# Side-chain replacements in a minibinder against a cyclic nucleotide-binding domain

The surface covered by this binder belongs to a cyclic nucleotide-binding domain-containing protein. It spans the target's N-terminal loop, several strands and a helical region bearing both hydrophobic and charged side chains. The binder, 83 residues long, laid two helices across it.

Target sequence: MSQAREVNFPEGARIFEEGARAEAFWIVRSGTVTLQIPLPTRRPAPVENIGPGELVGWSWLFPPYTWQLSAEAMTPVRSYEFDATSVRMLMDADPAFGSAVGHWVGRVLALRLHQTRTRLIDLYAPRIATAG

Starting binder: DEAVSFFLPLFAAQLERFRRVNRRMRASGGSGSGRDYYESRSAFEAFAKRMARFFARRSDAISSAERRELARLLREFAAVLAD

The predicted pose of the binder on its target:
């Protein structure tokens, strides 16, 4: 019996919207999800691509449990889906589980922060001026 | 148990991620540079050890099917680490 619900998204499917309640989250099994910042007068700006083995959605863990970005399937996506309320309740009821989940999500955030800072540095890195 | 149900799929997904990262590293000459701190071989090893300890503490809550899957995941993780 599967311990996680398997959910598929066709290419182009909106998985969640900025501002909506964070009621579920996903781990990608195959395909690519793009995270996007909605812009008032332009197409949403892509921020990050999420691939196999990676977490889609972490805002469910922190008040006010509201998505800060939108997520869209760039390809057909297969995923494991989890109910955010159920996981939060289990974290509260089982401190060992809560610690393990918190640590795992913390590693995900640290990785994404590192990757974002690297991209930012690459955008602002001075050209190395050399003779020739 | 619900905690086991959560962590088995996570463990499977992390194995797939580790395989992809390991293939990428081998294709680029095998460097485990500091730019991949959170996806280094040692980070994946630490994750696997944490999961093994988590499941060991819950051995009475693991079904036969879940135990077989866990054993498979641990063997495959070890194989990637030995590569």
């Amino acid at each position: 019996m599967s311990q996680a619900r398997e959910v598929n998204f066709p290419e182009g499917a909106r998985i969640f919207e900025e501002g909506a309640r964070a009621e579920a989250f996903w781990i990608v099994r195959s395909g690519t999800v793009t995270l996007q910042i909605p812009l008032p007068t332009r197409r949403p700006a892509p921020v990050e691509n999420i691939g196999p083995g990676e977490l889609v959605g972490w805002s469910w863990l922190f008040p006010p449990y509201t998505w800060q970005l939108s997520a869209e399937a760039m390809t057909p996506v297969r995923s494991y889906e989890f109910d955010a309320t159920s996981v939060r309740m289990l974290m509260d009821a089982d401190p060992a589980f809560g610690s393990a989940v918190g640590h795992w999500v913390g590693r995900v955030l640290a990785l994404r922060l590192h990757q974002t800072r690297t991209r930012l540095i690459d955008l602002y890195a001075p050209r190395i001026a050399t003779a020739g | 148990d619900e905690a086991v149900s959560f962590f088995l799929p996570l463990f499977a997904a992390q194995l797939e991620r580790f395989r992809r990262v390991n293939r990428r590293m081998r294709a680029s000459g095998g460097s485990g540079s500091g730019r991949d701190y959170y996806e280094s071989r040692s980070a994946f090893e630490a994750f696997a050890k944490r999961m093994a300890r988590f499941f060991a503490r819950r051995s009475d809550a693991i079904s036969s099917a879940e135990r077989r899957e866990l054993a498979r995941l641990l063997r495959e993780f070890a194989a990637v680490l030995a590569d």

All structures and binding outcomes described here were computed, not measured. Each trial altered the incumbent, meaning the best design so far, and was compared with it. Replaced residues always belong to the binder.

## Trial 1: Arg17Tyr and Tyr38Pro

Arg17, in helix 1, formed a salt bridge with target Glu54. Tyr38, in helix 2, touched target Ala110, Leu111 and His114, and its backbone hydrogen-bonded to target Arg107. Replacing both brought a predicted loss, with no reliable binding arrangement. Removing the charge pair or putting proline into a helix could each have been responsible.

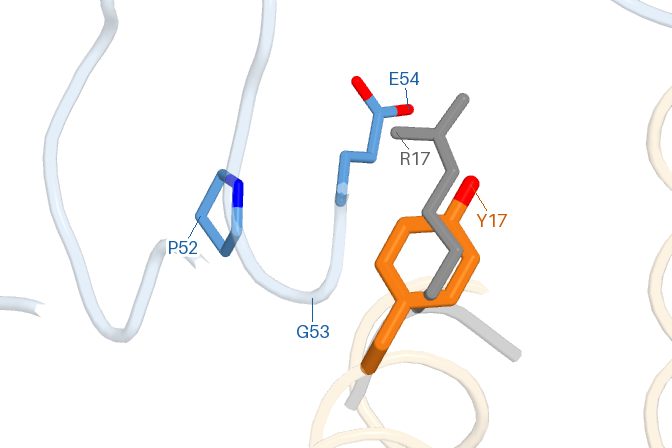
Arg17Tyr near target Pro52, Gly53 and Glu54, with the old side chain gray, the new one orange and target residues blue. Here and below, any dashes link polar atoms that lie close in one sampled model; the description keeps to bonds found in a majority of the models.

## Trial 2: Leu10Ile

Leu10, in helix 1, lay against target Ile27 and Trp104. The modelled interaction became much stronger, and this variant became the incumbent. Isoleucine kept both partners, while binder Arg20 gained a hydrogen bond to the backbone of target Pro52 and binder Phe54 reached target Ala100. Branching nearer the backbone may have seated the helix better without sacrificing hydrophobic character.

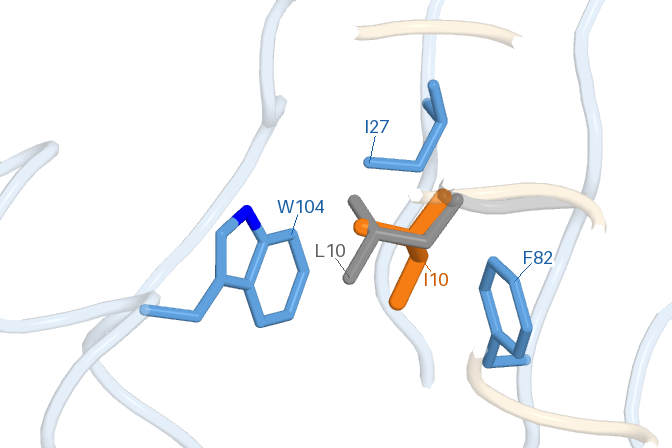
Leu10Ile with target Ile27, Phe82 and Trp104.

## Trial 3: Ala3Gly and Asp36Asn

Ala3, in helix 1, rested on target Phe97; Asp36, in helix 2, grazed target His114. A large predicted loss followed. Gly3 only brushed target Leu90 and Phe97, and Asn36 only target Gln115. Three anchors at the start of helix 2 also disappeared: the backbone hydrogen bonds from Arg35 to target His114 and from Tyr38 to target Arg107, and Tyr37's contact with target His114. Glycine may have loosened helix 1, but neither replacement was isolated.

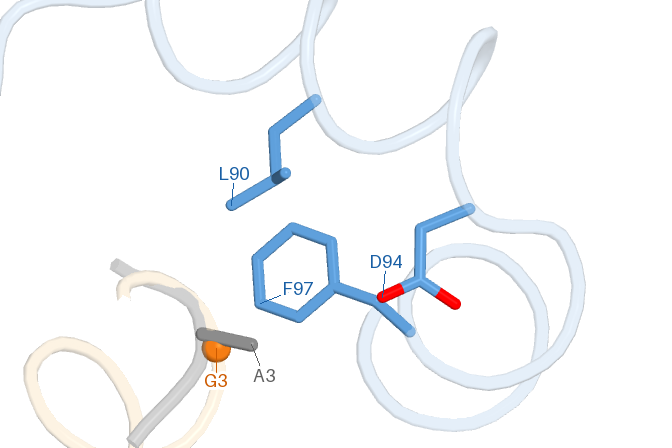
Ala3Gly with target Leu90, Asp94 and Phe97.

## Trial 4: Ser40His

Ser40, in helix 2, had no lasting contact with the target. With histidine there, the modelled interaction grew much weaker. His40 found no partner either. Binder Phe47 gained contact with target Trp104, but the same three anchors were lost, suggesting an indirect shift of the helix.

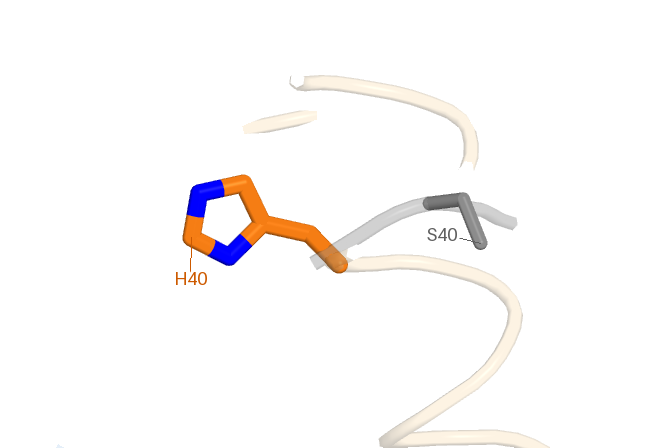
Ser40His, with the old binder laid onto the new pose and no target residue near enough to draw.

## Trial 5: Phe6Ile and Glu16His

Both positions lay in helix 1. Phe6 touched target Gln3, Phe25, Phe82, Val87, Phe97, Val101 and Trp104, whereas Glu16 had no steady partner. The pair produced a large predicted loss. Ile6 retained only target Gln3, Phe82 and Phe97, His16 skimmed target Pro52, and binder Tyr38 lost its hydrogen bond. The damage could not be assigned to either replacement alone.

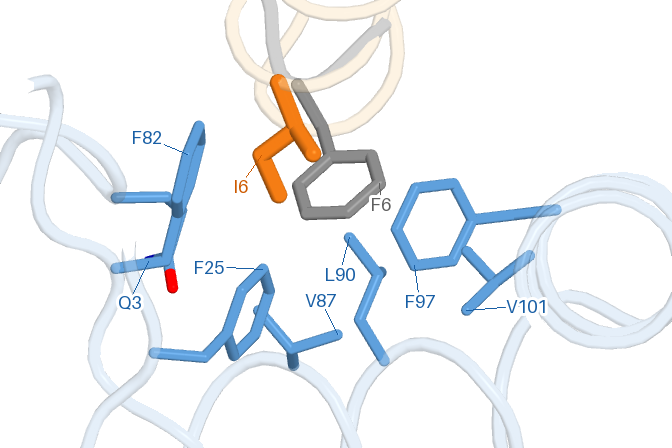
Phe6Ile with target Gln3, Phe25, Phe82, Val87, Phe97 and Val101.

## Trial 6: Glu2Pro

Glu2, at the start of helix 1, lightly touched target Gln3 and Leu90. The modelled interaction weakened sharply. Proline pressed more closely on both residues, yet the three helix 2 anchors vanished. A local improvement in packing may have come at the expense of the binder's overall placement.

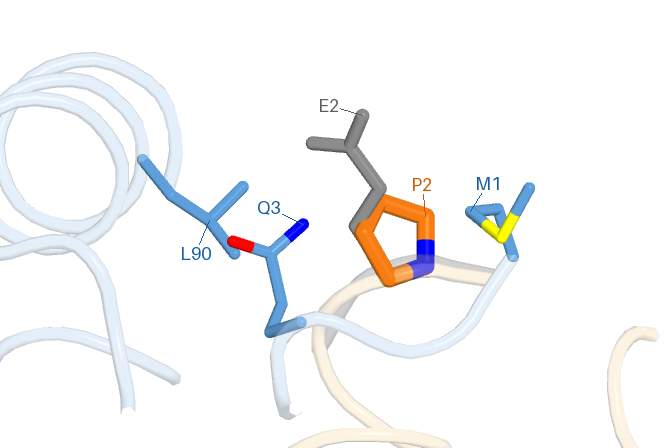
Glu2Pro with target Met1, Gln3 and Leu90.

## Trial 7: Gly32Arg

Gly32 sat in the loop between the helices, without a steady target contact. Its replacement gave a large predicted loss. Arginine also lacked a partner, and the three anchors just beyond the loop were lost again. The connection may have needed glycine's backbone freedom.

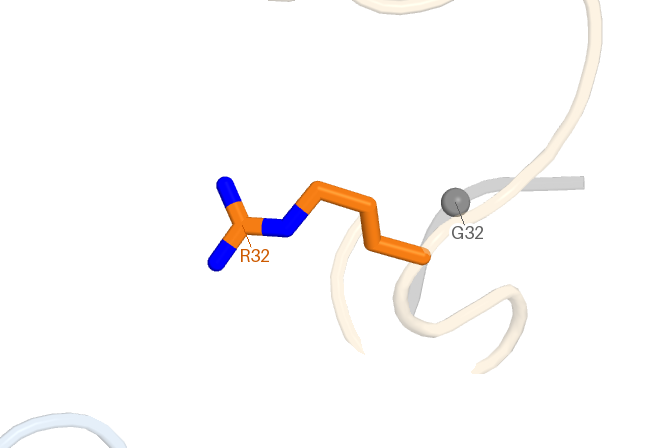
Gly32Arg, with the old binder laid onto the new pose and no target residue within drawing range.

## Trial 8: Phe7Lys and Phe54Gly

Phe7, in helix 1, and Phe54, in helix 2, both met target Phe97 and Ala100; Phe7 also reached target Val101 and Trp104. The predicted loss was large, and the model could not place the binder with confidence. Removing both rings while bringing a charge to a hydrophobic patch probably undermined the packing.

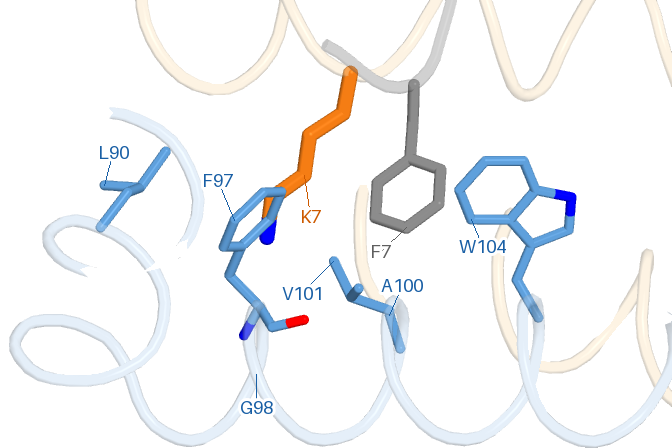
Phe7Lys laid onto the earlier design's pose, near target Phe97, Ala100, Val101 and Trp104.

## Trial 9: Tyr37Glu

Tyr37, in helix 2, leaned on target His114. Glutamate made the modelled interaction far weaker. It held no steady contact, and the hydrogen bonds of binder Arg20, Arg35 and Tyr38 disappeared. The aromatic ring may have helped position this end of the helix.

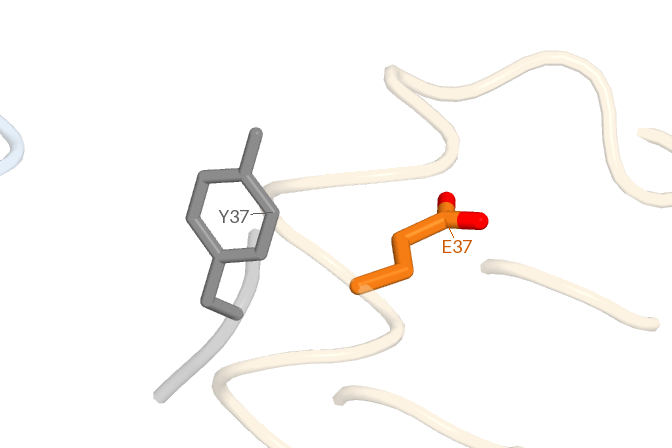
Tyr37Glu, with the old binder laid onto the new pose and no target residue close enough to show.

## Trial 10: Phe54Ile

The binder's Phe54 covered target Phe97 and Ala100 from helix 2. This replacement caused a large predicted loss and left no dependable model of the complex. Hydrophobicity alone was apparently insufficient: branched isoleucine may have fitted poorly where a flat ring had lain.

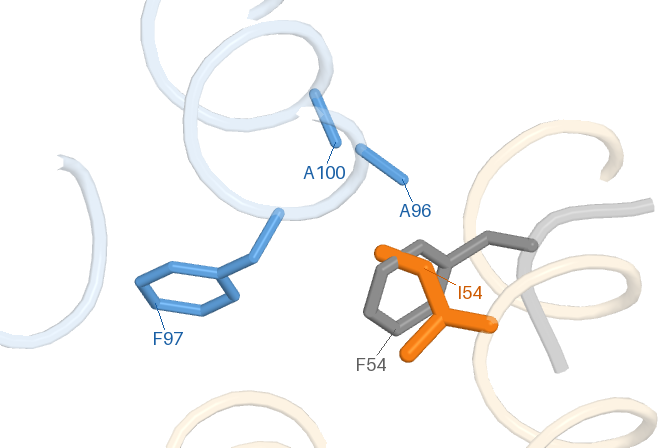
Phe54Ile with target Ala96, Phe97 and Ala100.

## Trial 11: Tyr38Phe

Tyr38, in helix 2, contacted target Ala110, Leu111 and His114 and hydrogen-bonded to target Arg107. The modelled interaction got weaker. Phenylalanine preserved the ring's contacts, but the hydrogen bond went, as did binder Tyr37's contact with target His114. Because that bond involved the binder's backbone, the missing hydroxyl presumably acted indirectly.

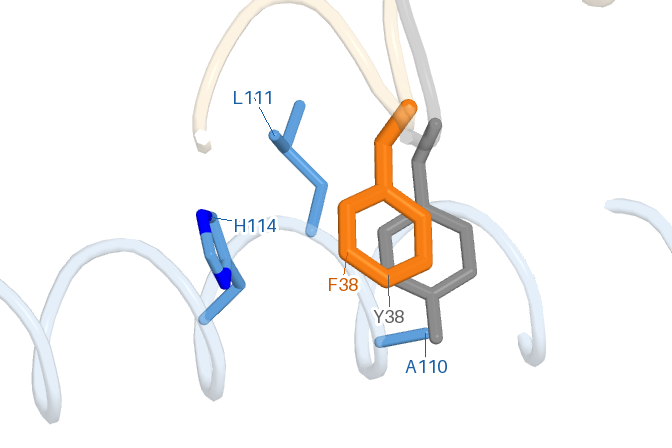
Tyr38Phe with target Ala110, Leu111 and His114.

## Trial 12: Gln14Met

From helix 1, Gln14 hydrogen-bonded to target Arg107 and the backbone of target Gly53. A large predicted loss resulted. Methionine merely grazed target Gly53 and Trp104, and binder Arg20 and Arg35 lost their hydrogen bonds too. Although similar in size, it lacked the amide that had bridged two parts of the target, which probably explains the result.

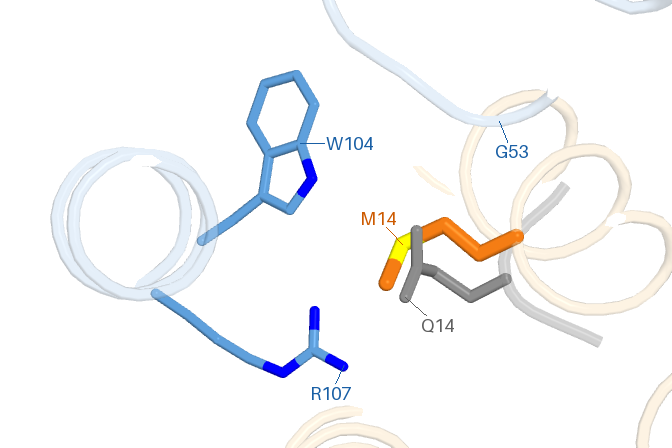
Gln14Met with target Gly53, Trp104 and Arg107.

## Trial 13: Arg17Asn and Glu39Ile

Arg17, in helix 1, paired with target Glu54. Glu39, in helix 2, lay near that same negative charge and touched target Leu111. Together the replacements weakened the modelled interaction greatly. Asn17 scarcely reached target Pro52 and Gly53, and Ile39 met target His114 instead of Leu111. Losing the salt bridge was a plausible cause, though an effect of isoleucine could not be excluded.

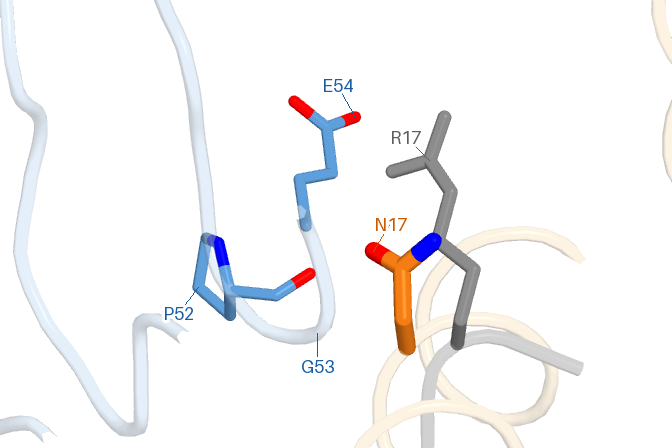
Arg17Asn with target Pro52, Gly53 and Glu54.

## Trial 14: Glu39Leu and Phe54His

In helix 2, Glu39 touched target Leu111 close to the like-charged target Glu54, while Phe54 rested on target Phe97 and Ala100. The result was a predicted gain, and both replacements entered the incumbent. Leu39 kept its contact with target Leu111 without the repulsion, and His54 hydrogen-bonded to target Asp94. Binder Ser5 engaged the target's N-terminus, although binder Phe6 and Phe7 gave up some hydrophobic contacts. Either relief of repulsion or the new polar ring could have supplied the benefit.

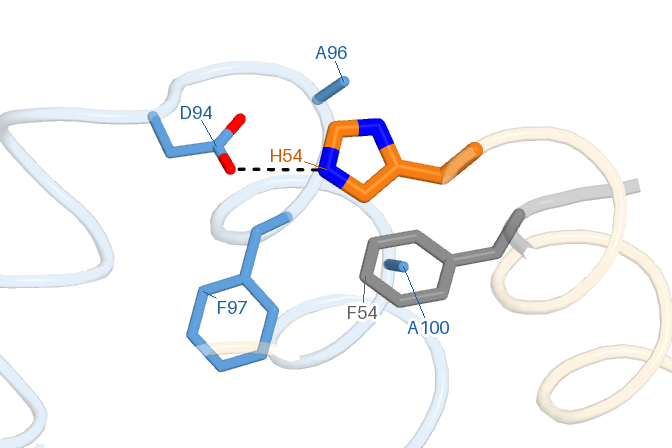
Phe54His with target Asp94, Ala96, Phe97 and Ala100.

## Trial 15: Ala43Gly and Phe47Asn

In helix 2, Ala43 abutted target Arg107, and Phe47 lay over target Ala100, Val101 and Trp104. The modelled interaction became much weaker, and the binder's placement was uncertain. Asparagine probably could not cover the hydrophobic patch, and glycine may also have destabilized the helix.

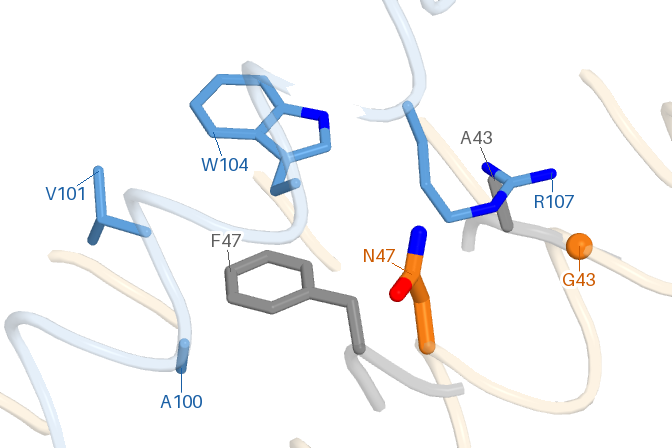
Phe47Asn and Ala43Gly with target Ala100, Val101, Trp104 and Arg107.

## Trial 16: Phe6Ile

Phe6, in helix 1, now touched target Gln3, Phe25, Phe82, Val87, Phe97 and Val101. Made alone, the replacement gave a predicted gain and was carried forward. Ile6 kept target Gln3, Phe82, Val87 and Phe97 but released the others, so the contacts did not explain the improvement. The contrast with trial 5 could reflect the absence of Glu16His or the presence of Leu39 and His54.

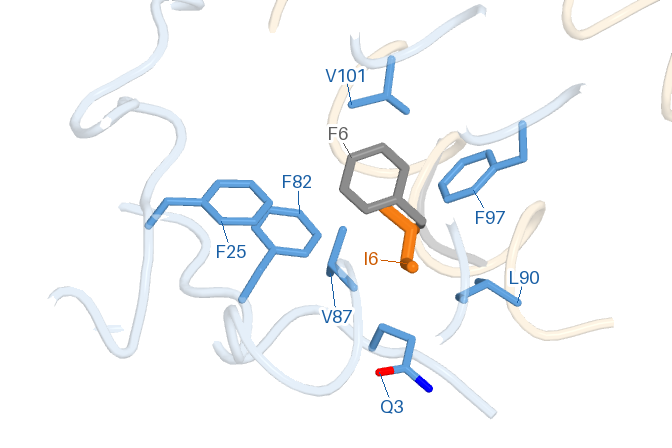
Phe6Ile with target Gln3, Phe25, Phe82, Val87, Phe97 and Val101.

## Trial 17: Ala13Ser

Ala13, in helix 1, sat against target Tyr80. Adding a hydroxyl brought a large predicted loss. Serine made only glancing contact with target Ile27, Gly53 and Tyr80, and binder Ile6 lost target Val87. A polar group without a hydrogen-bonding partner probably suited this site poorly.

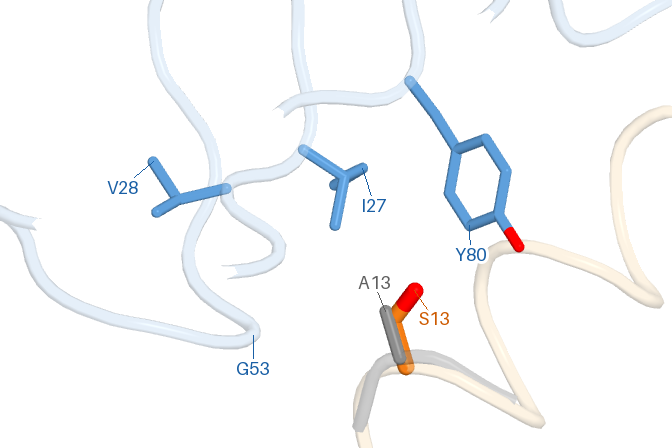
Ala13Ser with target Ile27, Val28, Gly53 and Tyr80.

## Trial 18: Pro9Ile and Ala13Ser

In helix 1, Pro9 contacted target Ala4 and Tyr80, and Ala13 shared the latter. The modelled interaction was far weaker than the incumbent's. Ile9 met target Tyr80 and Phe82, Ser13 again made only light contact, and binder Ile10 lost target Ile27. Serine alone had already caused a large loss, so Ile9 offered no rescue, but its own effect remained unclear.

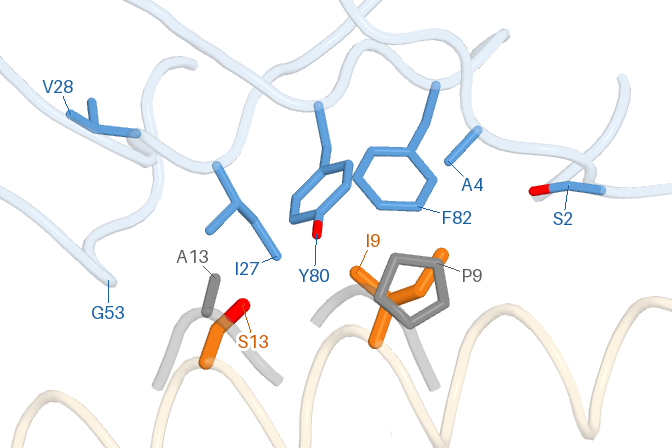
Pro9Ile and Ala13Ser with target Ala4, Ile27, Gly53, Tyr80 and Phe82.

## Trial 19: Ser42Pro

Ser42, in helix 2, just brushed target Arg107. The predicted loss was large, and no trustworthy complex emerged. Proline lacks a backbone amide hydrogen and probably distorted the helix.

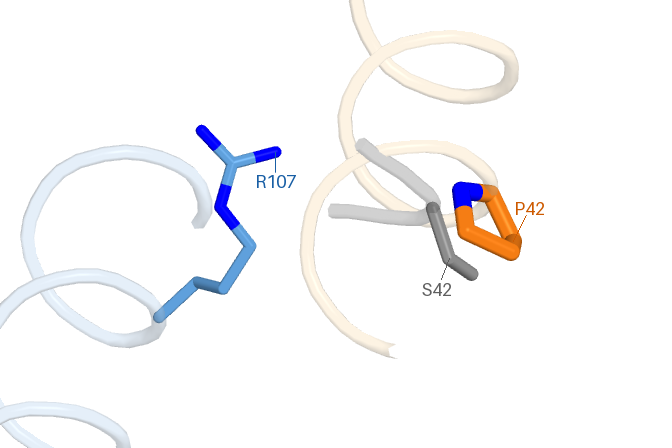
Ser42Pro beside target Arg107.

## The final design

The best design was that of trial 16, carrying Phe6Ile, Leu10Ile, Glu39Leu and Phe54His. It showed a large predicted gain over the start, with a confidently modelled interface.

Final binder: DEAVSIFLPIFAAQLERFRRVNRRMRASGGSGSGRDYYLSRSAFEAFAKRMARHFARRSDAISSAERRELARLLREFAAVLAD

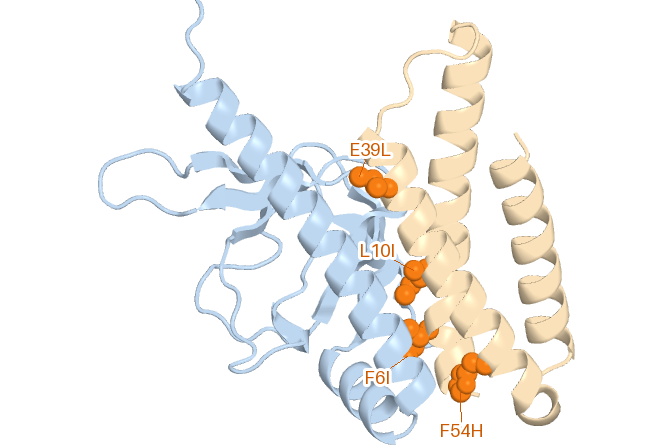
The final complex, with the target pale blue, the binder pale orange and side chains differing from the start as orange spheres.

## What the target wants from a binder

The predictions favored a hydrophobic center. Isoleucines at binder positions 6 and 10 covered target Ile27, Phe82, Val87, Phe97 and Trp104, while binder Phe47 lay over target Ala100, Val101 and Trp104. Small, nonpolar alanine suited position 13, against target Tyr80.

Around that center, they favored matched polar groups: binder Gln14 bonded to the backbone of target Gly53, and binder Arg17 and Arg58 paired with target Glu54 and Asp94, respectively. Binder Arg35, Asp36 and Arg50 added hydrogen bonds, although their side chains were never tested singly. Leucine at binder position 39, beside target Leu111, and histidine at 54, facing target Asp94, were favored as a pair.

The predictions disfavored new prolines in the helices, serine at 13, methionine at 14, isoleucine at 54, and the replacements tried at Tyr37 and Tyr38. Even binder Gly32 and Ser40, which had no steady target contact, tolerated the bulkier side chains tried there poorly.